Side-chain substitutions in a minibinder against an archaeal DNA-binding protein

The target is a DNA-binding protein from Archaea, or possibly one domain of it. The site is a helical surface and an adjoining strand, with nonpolar side chains set among polar and charged ones. Every structure and every effect on binding described here is computed, not measured.

Target sequence: MRSLVARDIKQRSVIIDTNALMIPCQFGVDVFSELKEMGYNKFLVPEEVVKELNKLYVHAKGKDKTAASIALSLLDRCDIVEAEGNPDDVIIKIAEERGAAVVTNDIELKRRLKEKKITTVYLRQKKRLIVG

Starting binder, 94 residues: MNAEEYRLEVIKRLKKLSRVFGLIGDPAFIDLHKILKRLKNGIEAREKIDFSGYKRMLNEQIAFLRSQKTDFSFAVTLVQYLISMLRMWEKALN

Modelled complex:
């Protein structure tokens, strides 16, 4: 059994996808602060999310471009995780490998995560994050 | 954070920035990437760091990125965060 000192340094990881990184600009919700209040201290972003954000940033205009730009700068607060494959499959794989929760409002992804007993966090009514 | 903790965090951030800019792959980041790599290698080798020189080169890259037709404001922000971290590390060494 590990000592209490070792448990005090325990990492609590959460996977953040493209849509979740866009939330701060789109809805005015400080996703990182809310996740920290829930006890998460390590923010994981799959590499494909970086590519997707750049694609959105290059092709978008107006508010969507601004949201993508801010999301790209928020990567400073995240750890980039190497990943290959279908986005949802990659998220589930990283969650299992790292013991991480997942931020998502995607109903089908939430169902798949629930089946594997992976904790989900979602945005309720554009206001705040809720553990589901 | 003590000076060694800052050193490790700066290395981690340089690796992350190099990965992010590499995944994006825009030619405008070529010189920035070279500066980040040189700084990371010097820190890993425990060479004496020319903080003023690197801050100057990074600010020149900010000016270059701002001059581009493409809006690279996200990259400017990321470089500004790195400069702030370098200032904090320099302060911790004193």

The binder meets the site mainly through helices 1 and 4. Each variant carries substitutions in the binder and is compared with the baseline, the best design so far. Target residues are identified as such; all others belong to the binder.

1. How should Tyr81→Asn rank against the starting design in predicted binding? Above it. Tyr81, in helix 4, lies against target Asp76, whereas asparagine hydrogen-bonds to it. This polar pairing probably suits the acidic residue better than contact with a ring, even though Lys12 loses its salt bridge to target Asp79. The variant becomes the baseline.

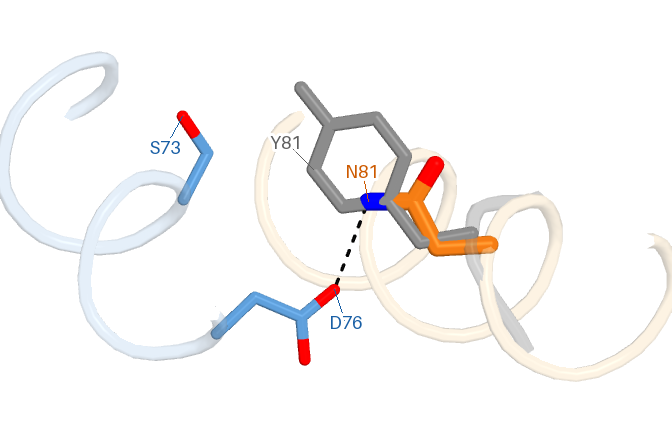
Tyr81→Asn, with the old side chain in gray, the new one in orange, and target Ser73 and Asp76 in blue. Each close-up shows one of several predicted models, with close polar atoms joined by dashes; only those that persist from model to model count as bonds in the text.

2. Is predicted binding worse or better with Phe74→Gln? Far worse. Phe74, in helix 4, rests against target Tyr57, Leu72 and Ser73. With glutamine, the binder cannot be placed reliably on the target. A flexible amide is presumably a poor replacement for the ring's broad surface, and Phe74 stays.

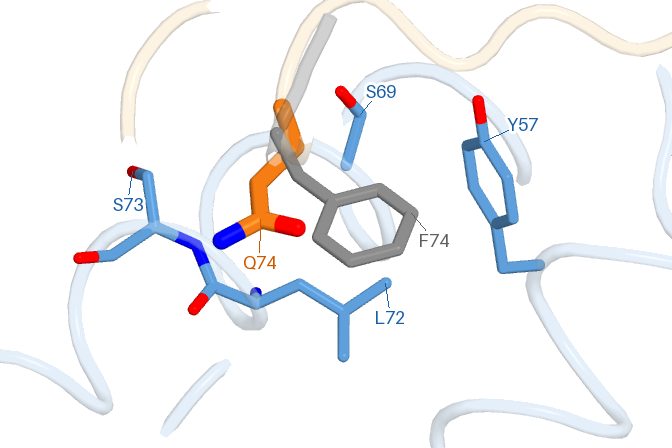
Phe74→Gln beside target Tyr57, Ser69, Leu72 and Ser73.

3. Consider Ile24→Thr. Does it raise, lower or preserve modelled binding? It lowers it. Ile24, in helix 1, sits against target Asn54, and threonine forms a hydrogen bond there instead. Meanwhile, Arg19 loses its hydrogen bond to the backbone of target Ile80, and Phe74 trades target Ser73 for Ser69. The new bond apparently fails to make up for what is lost, so Ile24 is kept.

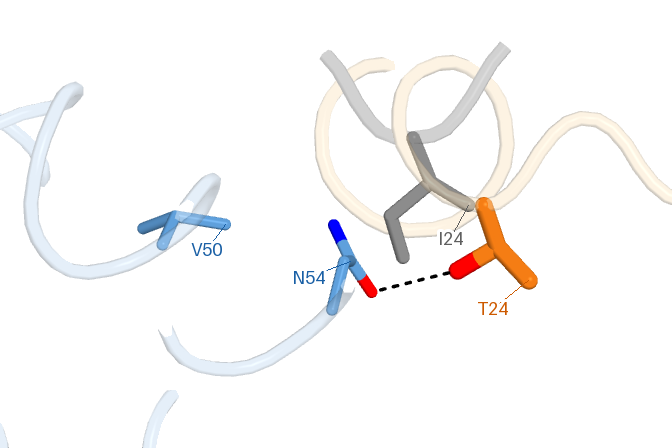
Ile24→Thr with target Val50 and Asn54.

4. What is the impact of Phe74→Arg/Leu78→Glu on predicted binding strength? It decreases sharply. Charges replace both the ring and Leu78, a helix 4 neighbor that contacts target Ser73 and Asp76, and no dependable bound arrangement emerges. Lost nonpolar contact and repulsion from target Asp76 are both plausible, but this pair cannot separate them. Neither substitution is kept.

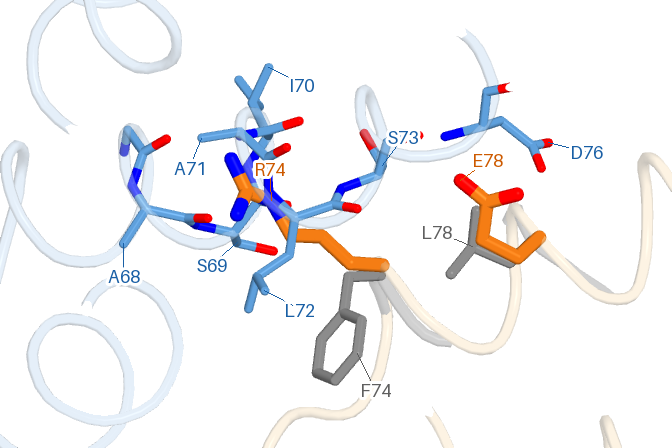
Phe74→Arg/Leu78→Glu laid onto the earlier design's pose, near target Ser69, Leu72, Ser73 and Asp76.

5. Is it correct to say that Arg13→Asn/Asn81→Tyr outperforms the baseline in computed binding? No, it badly underperforms. In the baseline, Arg13 of helix 1 forms a salt bridge with target Asp76, and Asn81 hydrogen-bonds to the same residue. Replacing both leaves the binder's position uncertain. Restoring tyrosine undoes variant 1, and losing the positive charge may add to the cost. The baseline stands.

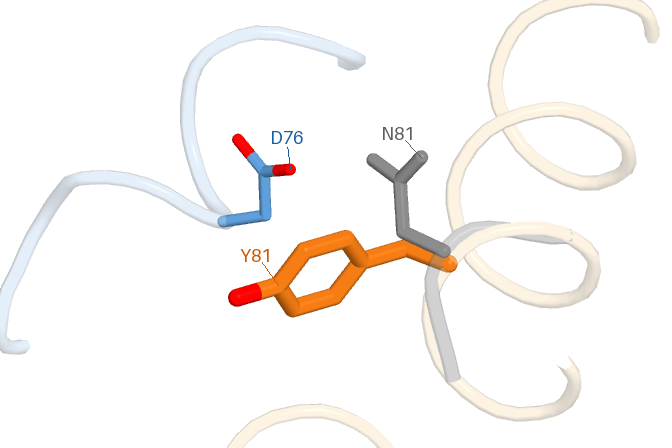
The Asn81→Tyr substitution beside target Asp76.

6. Where should Phe74→Arg alone rank against the baseline in predicted binding? Far below it. Even with Leu78 intact, the complex cannot be modelled with confidence. Arginine is large, but apparently cannot stand in for the ring against target Tyr57 and Leu72. This half of variant 4 is thus damaging by itself, and it is dropped.

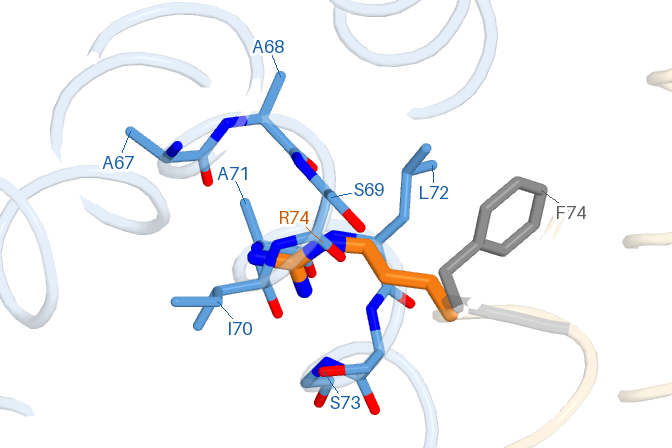
Phe74→Arg superimposed on the earlier design's pose, near target Ser69, Leu72 and Ser73.

7. Is binding expected to be worse or better with Phe74→Glu? Much worse. The ring's contacts with target Tyr57, Leu72 and Ser73 again give way to an uncertain placement. Since both charges and a neutral amide all fare poorly, the missing ring is the likely common cause. Phenylalanine remains.

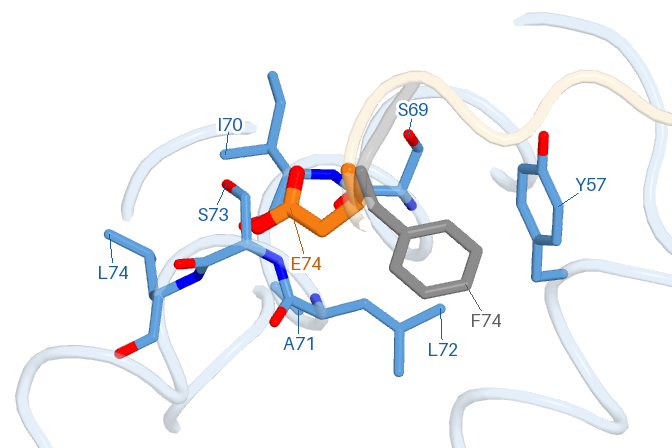
Phe74→Glu laid onto the earlier design's pose, near target Tyr57, Ser69, Leu72 and Ser73.

8. Consider Thr77→Ser. Does it raise, lower or preserve predicted binding? It roughly preserves it. Thr77, in helix 4, leans on target Ser73, which the smaller serine only grazes. Threonine's extra methyl group therefore seems to contribute little. The baseline keeps Thr77.

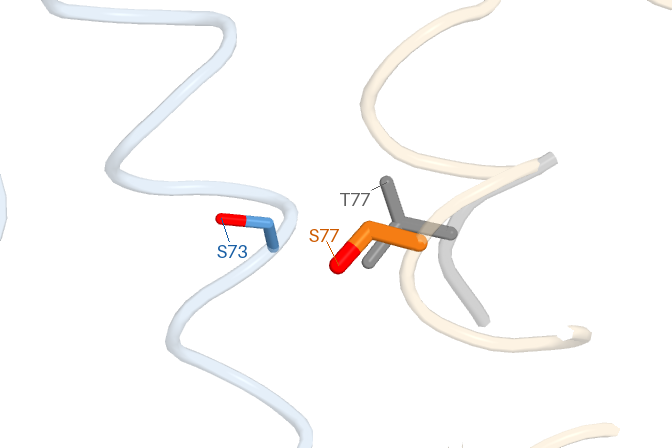
Thr77→Ser next to target Ser73.

9. What does Phe72→Glu/Leu78→Glu do to computed binding strength? It greatly decreases it. Phe72, in a loop, only brushes target Tyr57, while Leu78 sits against target Ser73 and Asp76. The variant has no reliable bound structure and is set aside. A carboxylate beside target Asp76 is a reasonable suspect, but neither substitution is tested alone.

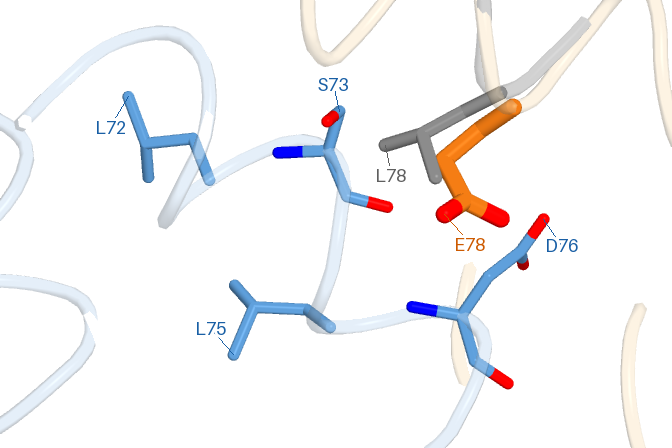
Leu78→Glu superimposed on the earlier design's pose, with target Leu72, Ser73, Leu75 and Asp76.

10. Does Leu23→Tyr outperform the baseline in predicted binding? No, it underperforms. Leu23, in helix 1, touches target Glu47 and Val50. Tyrosine keeps both contacts, hydrogen-bonds to that glutamate and reaches target Lys51 and Asn54. Ile24 now meets target Tyr57, and Arg19 exchanges its bond to the backbone of target Ile80 for a salt bridge with target Glu82, while Val20 loses target Leu75. The bulkier ring may disturb the helix's fit despite the added contacts. Leu23 stays.

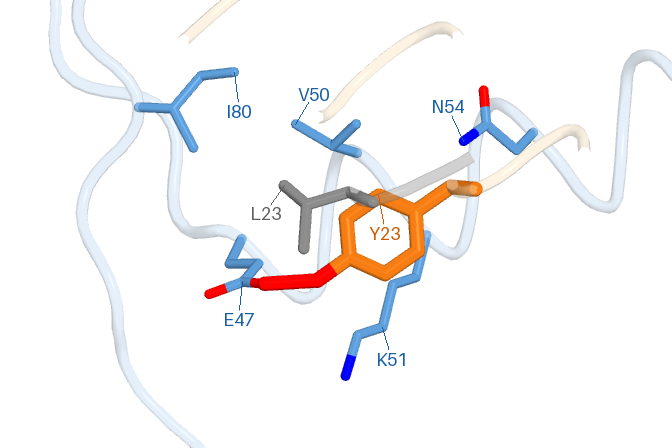
Leu23→Tyr among target Glu47, Val50, Lys51, Asn54 and Ile80.

11. How should Asn81→Lys rank against the baseline in modelled binding? About level. Lysine replaces the hydrogen bond to target Asp76 with a salt bridge and bonds to the backbone of target Ser73. Lys16 also gains a salt bridge to target Asp79, and Phe74 reaches target Ser69. Either polar partner seems to satisfy the aspartate, and the additions bring no clear gain, so Asn81 is retained.

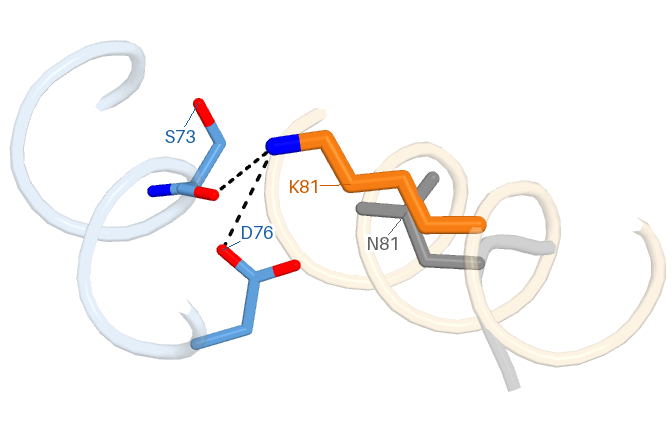
Asn81→Lys with target Ser73 and Asp76.

12. Is predicted binding worse or better with Phe74→Tyr? Better. Tyrosine keeps the ring against target Tyr57 and Leu72, and contacts target Ser69 in place of Ser73. Its hydroxyl may suit this partly polar patch, although no new hydrogen bond appears to explain the gain. Tyr74 joins the baseline.

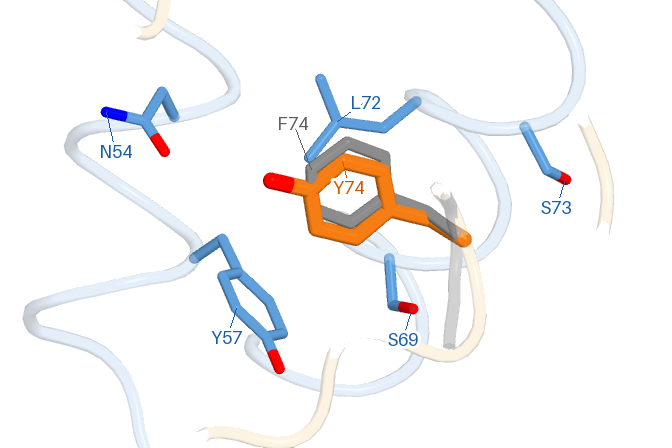
Phe74→Tyr among target Asn54, Tyr57, Ser69, Leu72 and Ser73.

13. Consider Ile24→Val. Does it raise, lower or preserve computed binding? It lowers it greatly. Valine is one carbon smaller but touches target Asn54 as isoleucine does, so the contacts do not explain the drop. Ile24 stays.

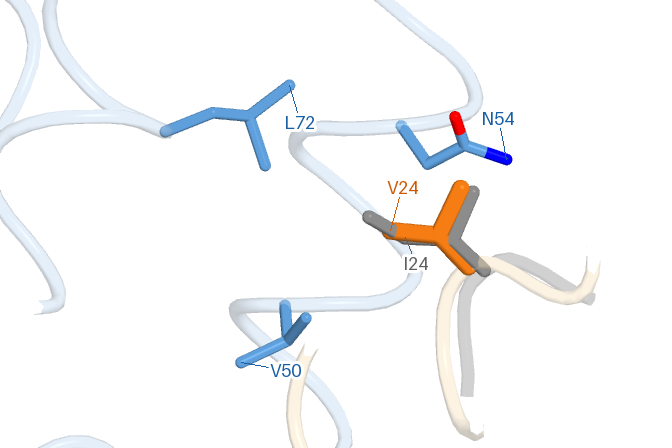
Ile24→Val near target Val50, Asn54 and Leu72.

14. What is the impact of Lys16→Thr on predicted binding strength? It increases greatly. Lys16, in helix 1, hydrogen-bonds to the backbone of target Leu75, Asp76 and Cys78 and lies against target Asp76 and Ile80. Threonine retains only the bond to target Cys78 and the contact with target Ile80, while Arg13 gains a bond to the backbone of target Asp76. A compact side chain may fit here with less loss of flexibility and leave room for its neighbor. Thr16 is carried forward.

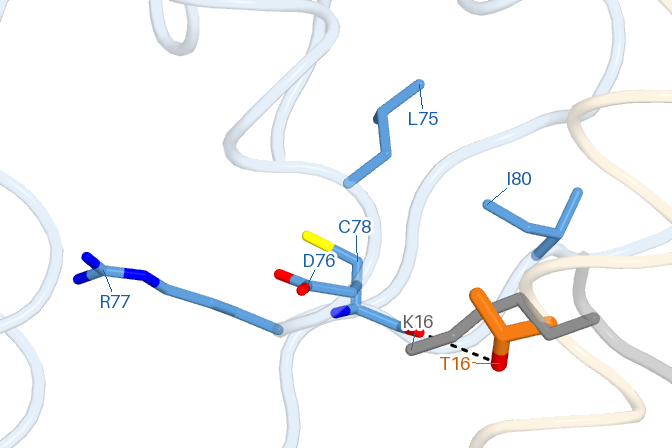
Lys16→Thr beside target Leu75, Asp76, Arg77, Cys78 and Ile80.

15. Is it correct to say that Arg13→Tyr outperforms the baseline in modelled binding? No, it falls far short. Tyrosine still touches and hydrogen-bonds to target Asp76, but arginine's salt bridge and backbone bond are gone. Thr16 also loses its hold on target Cys78 and Ile80. The positive charge probably helps anchor this stretch of helix 1, and Arg13 remains.

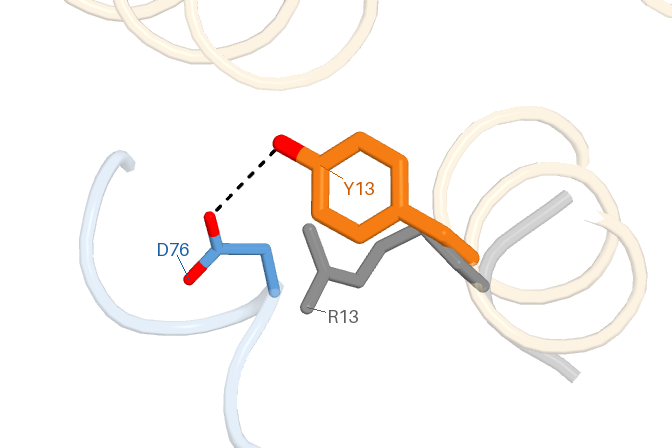
Arg13→Tyr with target Asp76.

16. Where should Lys12→Arg/Gly22→Glu rank against the baseline in predicted binding? Above it. Both positions are in helix 1. In this baseline, Lys12 forms a salt bridge with target Asp79. Arginine keeps it, lies against that residue and adds hydrogen bonds to the backbone of target Asp76 and Cys78. Val20 gains target Val50, while Arg13 gives up its backbone bond. Position 22 makes no lasting target contact in either form, though glutamate generally favors a helix more than glycine does. Either substitution could contribute, and both are adopted.

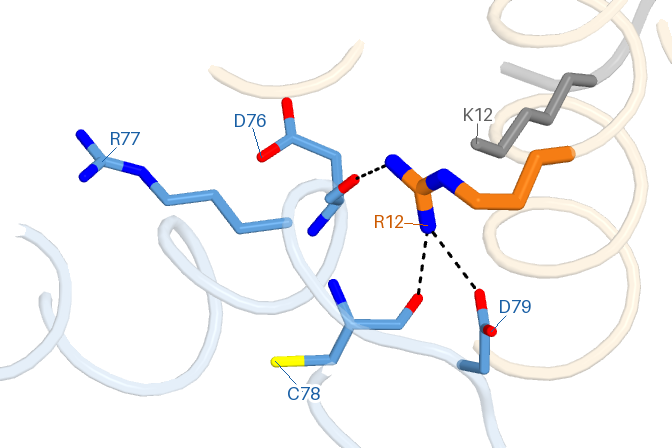
The Lys12→Arg substitution beside target Asp76, Arg77, Cys78 and Asp79.

17. Is binding expected to be worse or better with Tyr74→Asp? Far worse. Aspartate still meets target Ser69, Leu72 and Ser73 but no longer reaches target Tyr57, and Val20 loses target Val50. This again suggests that the patch needs an aromatic ring. Tyr74 is kept.

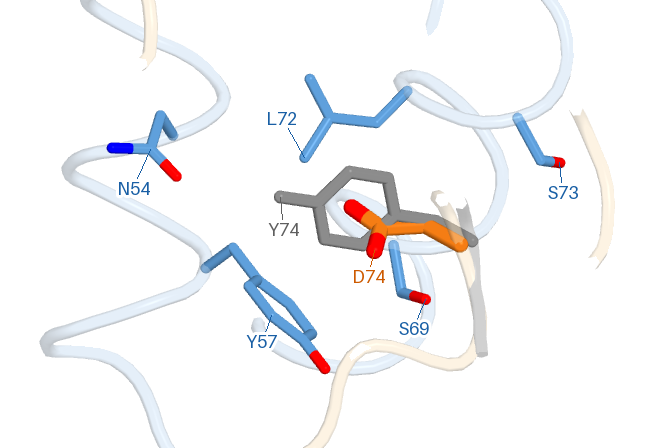
Tyr74→Asp among target Asn54, Tyr57, Ser69, Leu72 and Ser73.

18. Consider Ile24→Val on the present baseline. Does it raise, lower or preserve predicted binding? It roughly preserves it. The contact with target Asn54 persists, although Val20 loses target Val50. The contrast with variant 13 suggests that the cost of valine depends on the rest of helix 1, which has since changed. The baseline retains Ile24.

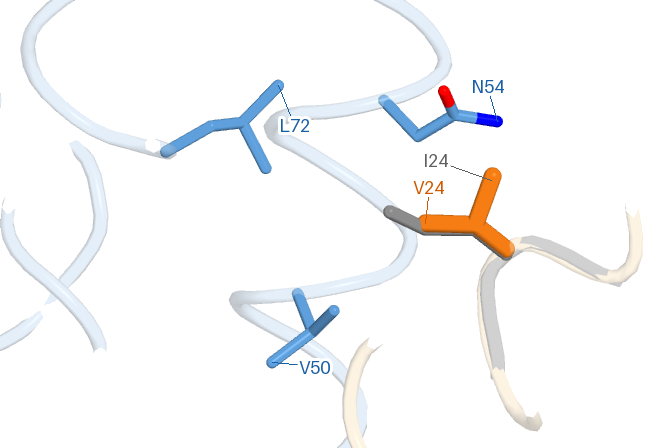
Ile24→Val with target Val50, Asn54 and Leu72.

The best design overall is variant 16, which carries Lys12→Arg/Lys16→Thr/Gly22→Glu/Phe74→Tyr/Tyr81→Asn. It is predicted to bind far better than the start, and its interface is modelled with confidence.

Final sequence: MNAEEYRLEVIRRLKTLSRVFELIGDPAFIDLHKILKRLKNGIEAREKIDFSGYKRMLNEQIAFLRSQKTDFSYAVTLVQNLISMLRMWEKALN

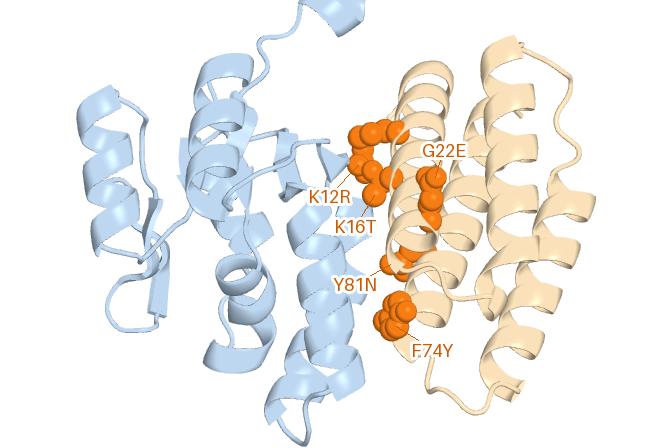
The whole final complex, with the target in pale blue, the binder in pale orange and the side chains that differ from the start as orange spheres.

For this target, the predictions favor an aromatic ring at binder position 74 against target Tyr57 and Leu72, with tyrosine ahead of phenylalanine. Around target Asp76 they favor positive or hydrogen-bonding partners: arginine at 13, and asparagine or lysine at 81. Along target Cys78 to Ile80 they prefer compact threonine at 16, plus arginine at 12, which is supported only together with Glu22. Nonpolar Val20, Leu23, Ile24 and Leu78 supply further contact, Arg19 pairs with target Glu47, and position 77 accepts threonine or serine.

The predictions disfavor charged or amide side chains at 74, tyrosine at 13, 23 or 81, and threonine at 24, where valine is tolerated in only one of the backgrounds tried. Glutamate at 78 is suspect, though never isolated. Added contacts alone are a poor guide to predicted binding, so judge each substitution also by what its neighbors gain or lose.